Q: The target is a transcriptional regulator of the AsnC family from Alphaproteobacteria: MPAERSLDRIDRAILAELQHDGRLTNQRLAEKVALSPSACLARVKRLEAAGVIRGYTARVAPSALGLPVTVFAELTLATHDLRRVRAVEVALRAMPEVVEALQVSGSYDYLVRFVVSDMDRWSVLADSLFDGDLPLQKIVTVVMMKEIKSGGMLPMDTGALP

The starting nanobody, numbered sequentially along its chain: QVQLQESGGGLVQAGGSLRLSCAASGNISSIRFWGWYRQAPGKERELVAGIKRNGKTNYADSVKGRFTISRDNAKNTVYLQMNSLKPEDTAVYYCAVYTIDASDPGTYERYWGQGTQVTVSS

A: Every structure described here, and every gain, loss or lack of change, is a computational estimate rather than a measurement.

Q: What does I28T do in the binder's CDR1?

A: It is predicted to leave binding about the same. Neither isoleucine nor the smaller, more polar threonine keeps steady contact with the target, so the edit has little to act on. The starting design remains the parent, the best design so far and the basis for the next candidate.

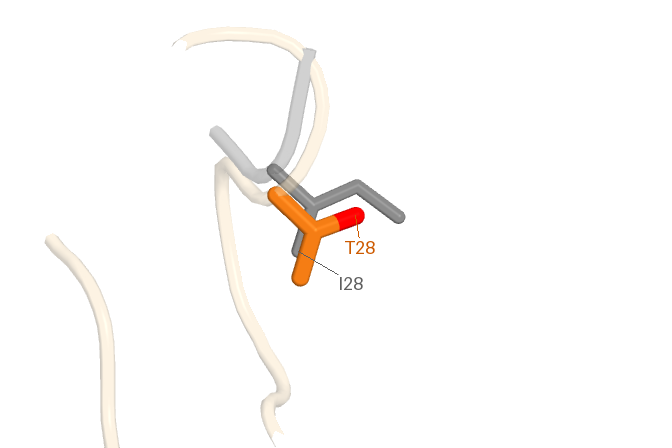
I28T, with no target residue near enough to draw; close-ups show old side chains in gray, new ones in orange and target residues in blue. Only one of the repeated predictions is pictured each time, with dashes for its possible hydrogen bonds; some don't hold up in repeat predictions, and the text doesn't count them.

Q: What about F33G in CDR1 together with T107I in CDR3?

A: This candidate is predicted to bind better, and it becomes the parent. Glycine gives up F33's contact with the target's D131. I107 keeps threonine's contact with the target's K138 and also reaches V140, while the binder's framework residue L47 settles against D133. Isoleucine plausibly suits the nonpolar valine and lysine stem, but neither edit appears alone, so the credit cannot be assigned.

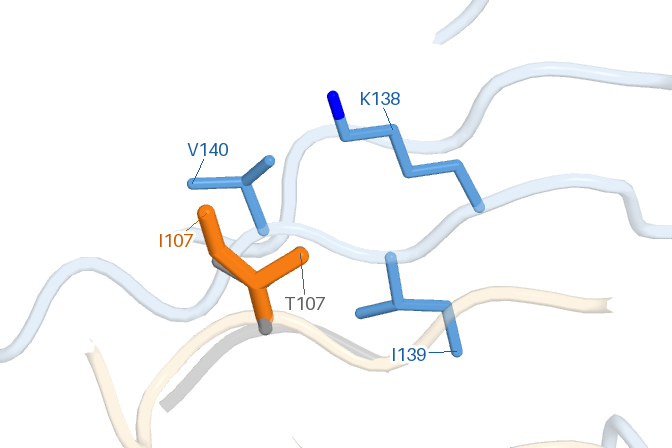
T107I beside the target's K138, I139 and V140.

Q: How do K52R and R53K fare in CDR2?

A: They are predicted to boost binding, and both are carried forward. K52 forms a salt bridge with the target's D131, whereas R52 bridges to D127 as well. Arginine's broad, charged tip can span neighboring acids on this helix, which may explain the gain. Position 53 has no steady contact either way, though its effect is not isolated. The binder's R32 also gains packing against D127, and L47 against G132.

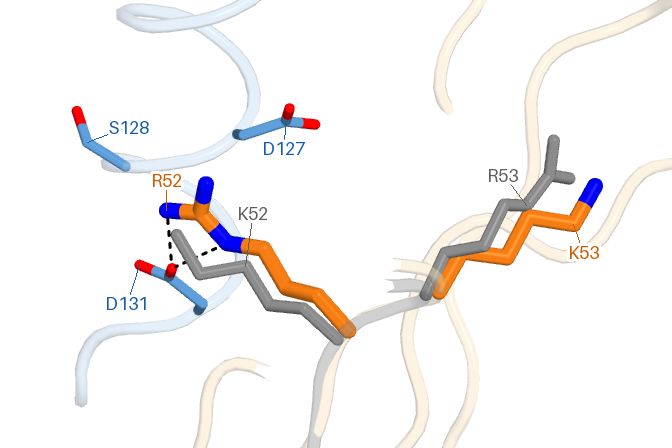
K52R and R53K with the target's D127, S128 and D131.

Q: What happens with E109P and R110G in CDR3?

A: The candidate is predicted to bind far worse and is dropped. In the parent, E109 rests against the target's K138, while R110 lies against F130 and Q137 and hydrogen bonds to Q137 and the backbones of F130 and L136. The candidate has no reliable modelled placement, so its contacts are unknown. Glycine removes the arginine side chain and proline restricts the backbone; either could unsettle this segment.

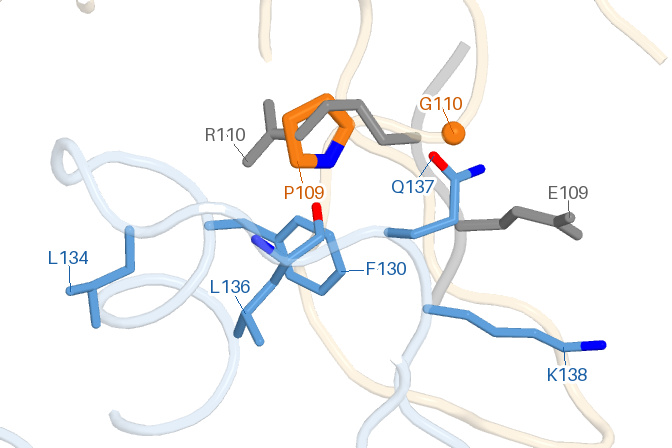
E109P and R110G laid onto the parent's pose, near the target's F130, L136, Q137 and K138.

Q: And K56Y, in CDR2?

A: Predicted binding is essentially unchanged. K56 has no lasting contact with the target, and tyrosine only grazes D131. The ring seems to sit too far toward the rim to bury useful surface, and the parent keeps its lysine.

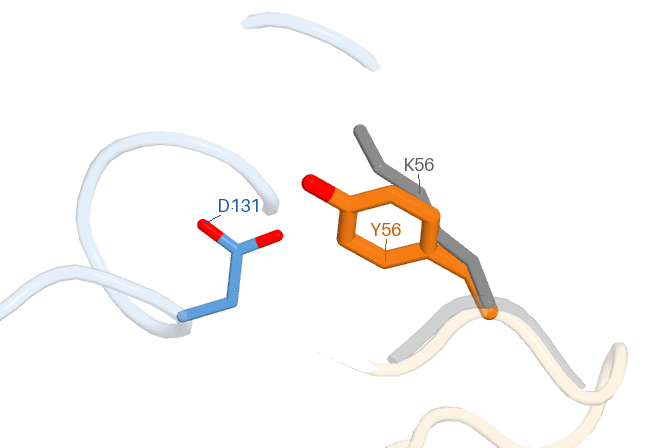
K56Y near the target's D131.

Q: Suppose CDR3 takes G106T and E109Y.

A: That pair is predicted to diminish binding, so neither stays. T106 preserves glycine's backbone hydrogen bonding with the target's T141 and adds side-chain contact there. Y109 still touches K138, and now lies against Q137 and hydrogen bonds to it. Elsewhere, packing is lost between the binder's R32 and D127, L47 and G132, and I107 and V140. The local additions may shift the fit at the expense of other contacts.

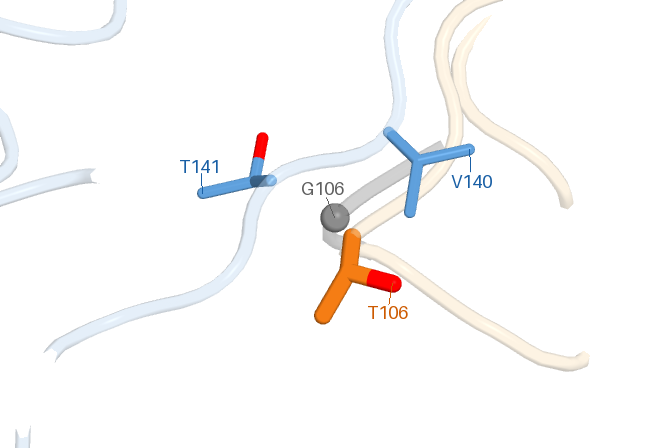
G106T beside the target's V140 and T141.

Q: What does Y108V do on its own in CDR3?

A: With valine, the nanobody is predicted to bind worse. Y108 nestles against the target's A126, F130 and I139, where a helix meets a strand. Valine retains the backbone hydrogen bond to I139 but packs only against F130, probably because it is too short to cover this nonpolar patch. A new contact between the binder's Y98 and D131 does not compensate, and tyrosine stays.

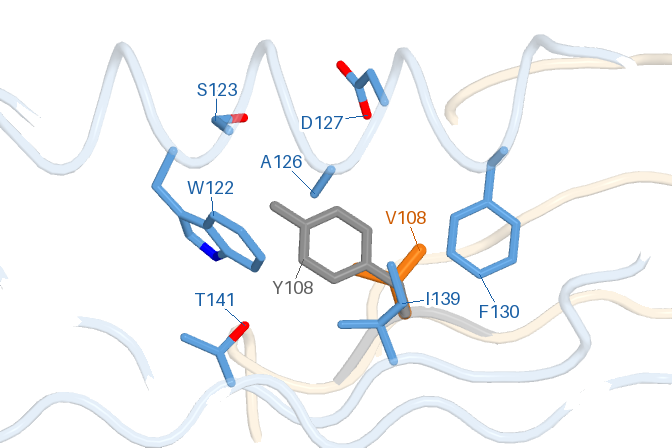
Y108V among target residues including A126, F130 and I139.

Q: How about I107Y with R110F, both in CDR3?

A: They are predicted to diminish binding sharply, and the parent stands. No dependable binding arrangement emerges, so the new contacts cannot be described. The edits replace the isoleucine lying against the target's K138 and V140 and the arginine beside F130, L136 and Q137. Phenylalanine offers bulk but no side-chain hydrogen bonding, a possible cause that cannot be separated here from I107Y.

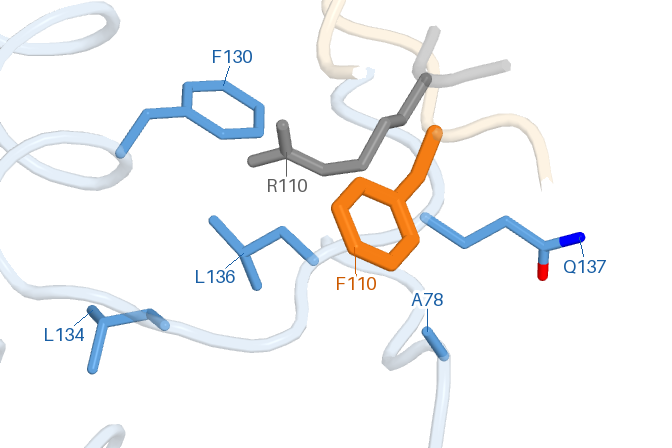
R110F near the target's F130, L134, L136 and Q137.

Q: What comes of Y108L and R110D in the same loop?

A: This candidate is predicted to bind much worse and is set aside. Its position on the target is too uncertain to read contacts from. Leucine removes the ring that covers the target's A126, F130 and I139. Aspartate puts a short, negative side chain where arginine donates hydrogen bonds to backbone oxygens, which is likely a poor match. Both could contribute.

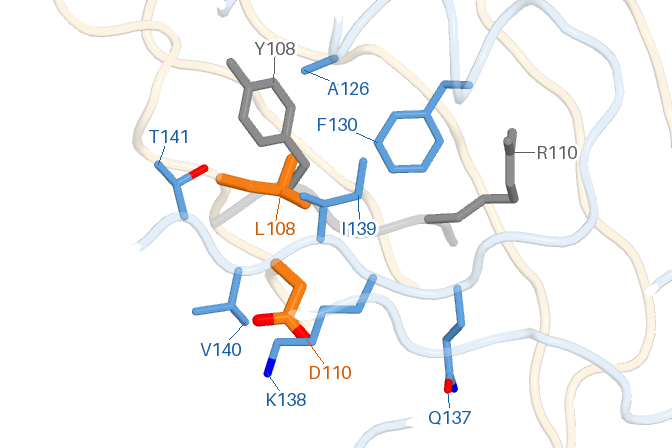
Y108L and R110D with target residues including A126, F130, Q137 and I139.

Q: What if R32N in CDR1 accompanies G106L in CDR3?

A: The combination is predicted to bind worse and is not kept. R32 forms a salt bridge with the target's D127, which the shorter, neutral asparagine hardly reaches. L106 maintains the backbone bonding to T141 and leans against it, and the binder's P105 gains contact with V140. In the framework, however, E44 loses packing against D81, and L47 against G132 and D133. The missing charge pair and a shifted fit are both plausible causes.

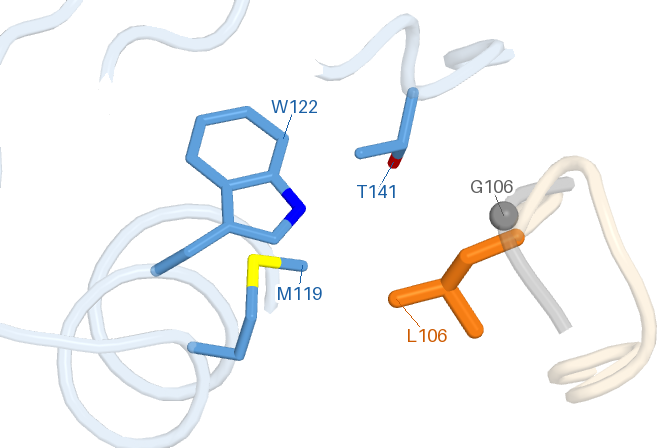
G106L near the target's M119, W122 and T141.

Q: What is the effect of R110T alone?

A: It is predicted to diminish binding greatly, so arginine stays. Threonine still hydrogen bonds to the target's Q137 and the L136 backbone, but loses the bond to the F130 backbone and the packing against F130 and Q137. The binder's R32, L47 and N58 also lose contacts, despite a new backbone hydrogen bond between its R45 and the target's R84. This single edit suggests that arginine's reach and polar tip anchor the interface, consistent with the earlier candidates that replace it.

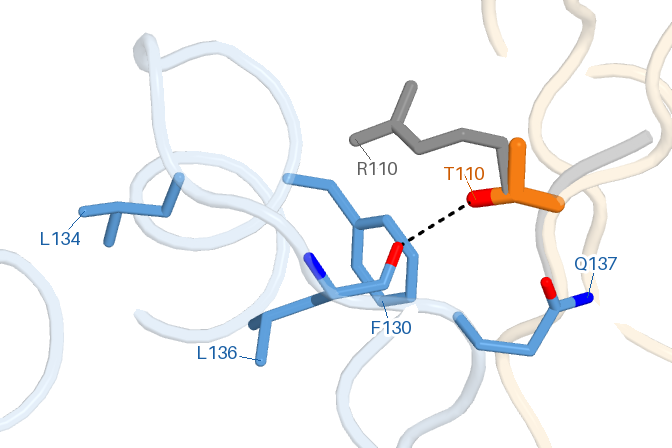
R110T with the target's F130, L134, L136 and Q137.

Q: Back in CDR2, what does N58F do?

A: The candidate is predicted to bind about as well as the parent. N58 hydrogen bonds to the backbone of the target's D131, while phenylalanine rests against that residue instead. The exchange of a polar bond for surface contact appears roughly even, and asparagine is retained.

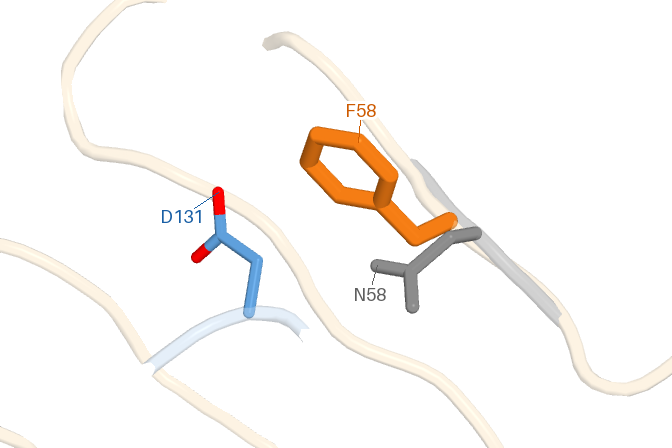
N58F beside the target's D131.

Q: How do G106Y and I107Y fare together in CDR3?

A: Two tyrosines here are predicted to diminish binding, and the parent is unchanged. Y106 keeps the backbone bonding with the target's T141 and adds packing, while Y107 touches K138 and V140 just as isoleucine does. The binder's P105 gains V140, and L47 loses G132. These contacts do not clearly explain the decline, though glycine may allow a loop shape that other residues adopt less easily.

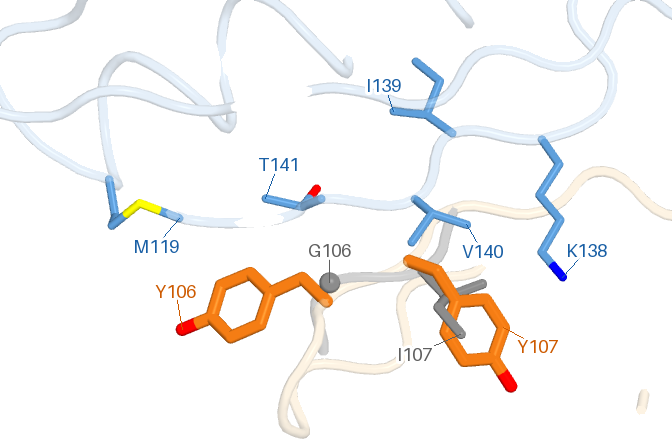
G106Y and I107Y with target residues including K138, V140 and T141.

Q: What about I100N, earlier in CDR3?

A: This edit is predicted to boost binding, and the candidate becomes the parent. Neither residue at 100 touches the target steadily. The binder's R32 gains a hydrogen bond to the target's S123 and loses packing against D127 while keeping that salt bridge, and I107 loses contact with V140. Any benefit seems indirect, perhaps through loop shape, and the contacts do not settle it.

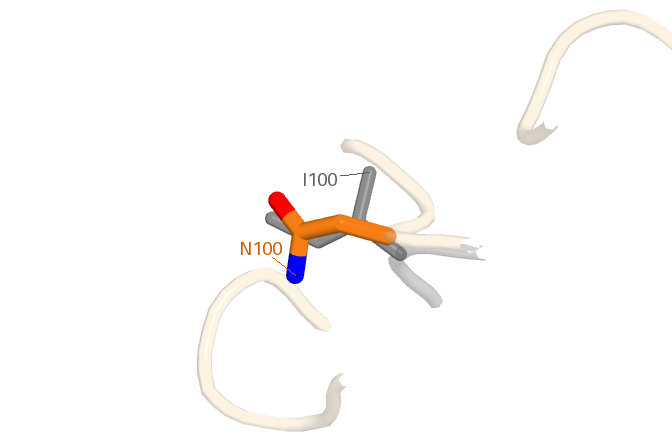
I100N, with no target residue near enough to draw.

Q: What do A102P and Y108I do in that loop?

A: Together they are predicted to make little difference to binding, and neither is adopted. Position 102 stays clear of the target. I108 keeps the F130 contact and the backbone bond to I139, but gives up tyrosine's hydrogen bond to S123 and its packing against A126 and I139. The binder's I107 regains V140, while Y98 loses its hydrogen bond to D127. Isoleucine may serve better than valine, or proline may compensate by stiffening the loop.

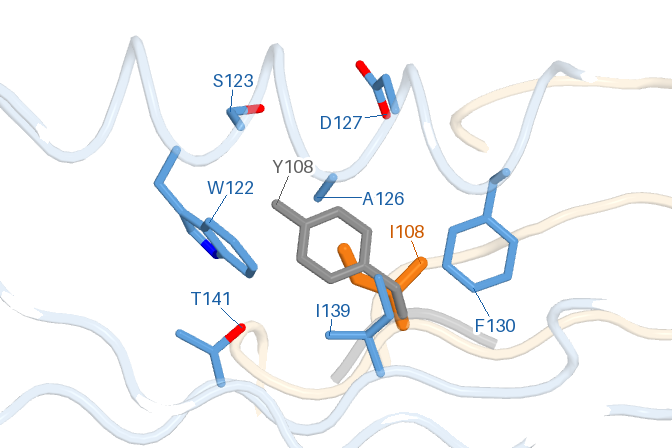
Y108I among target residues including S123, A126, F130 and I139.

Q: And R32H in CDR1 with G106S in CDR3?

A: The result is predicted to bind worse, so the parent stays. Histidine, shorter and usually neutral, only brushes the target's D127, forfeiting arginine's salt bridge there and its hydrogen bond to S123. S106 preserves the backbone bonding and adds contact with T141. The lost polar contacts are a reasonable suspect, but serine may share the blame.

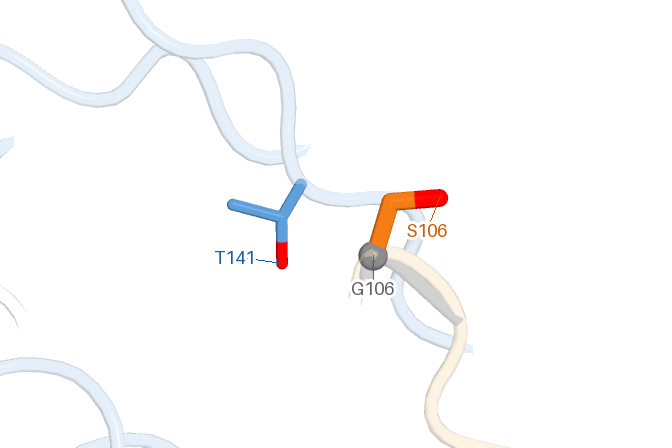
G106S beside the target's T141.

Q: What happens when R32N is paired with Y108T?

A: The pair is predicted to diminish binding severely and is discarded. N32 scarcely meets the target's D127, and both positions lose their hydrogen bonds to S123. T108 keeps F130 and the backbone bond to I139, but no longer covers A126 or I139. The binder's Y98 also loses its bond to D127. Weakening the polar and nonpolar contacts on the same helix may account for the size of the drop.

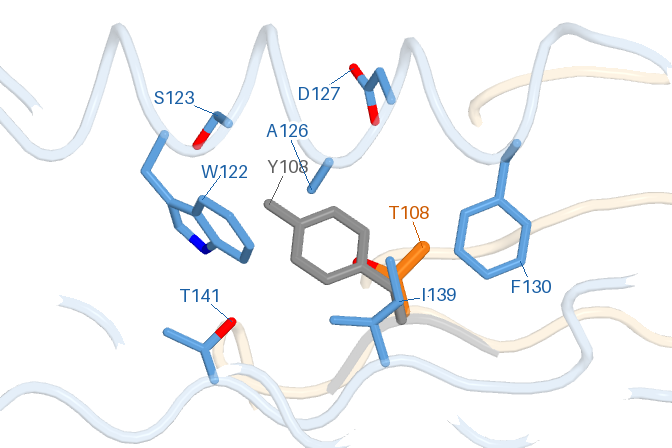
Y108T among target residues including S123, A126, D127, F130 and I139.

Q: Which design is best overall?

A: The one carrying F33G, K52R, R53K, I100N and T107I. It is predicted to bind far better than the start, with a confidently modelled interface: QVQLQESGGGLVQAGGSLRLSCAASGNISSIRGWGWYRQAPGKERELVAGIRKNGKTNYADSVKGRFTISRDNAKNTVYLQMNSLKPEDTAVYYCAVYTNDASDPGIYERYWGQGTQVTVSS

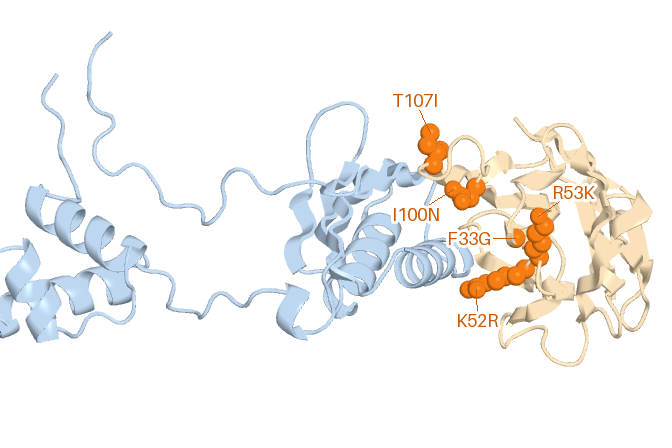
The final complex, with the target in pale blue, the binder in pale orange and side chains that differ from the start as orange spheres.

Q: What does this target want from a binder?

A: The predictions favor a CDR3 that pairs its backbone with the target's strand at Q137, I139 and T141, through binder positions 110, 108 and 106. The clearest side-chain preference is arginine at 110, long enough to lie against F130 and bond to nearby backbone. Tyrosine at 108 covers A126, F130 and I139, although isoleucine is tolerated alongside A102P.

The acidic helix favors long, positive side chains, with the binder's R32 meeting D127 and R52 meeting D131. Its Y98 adds a ring against F130 and a hydrogen bond to D127, and L47 holds D133, though neither is varied. Asparagine is favored over isoleucine at 100, apparently indirectly.

The predictions argue against replacing R110 or shrinking Y108 to valine or threonine. Every candidate that replaces R32 or G106 also fares worse, though always with a second edit. Aromatic rings at 56 or 58 bring no predicted gain, so added contact alone is a poor guide.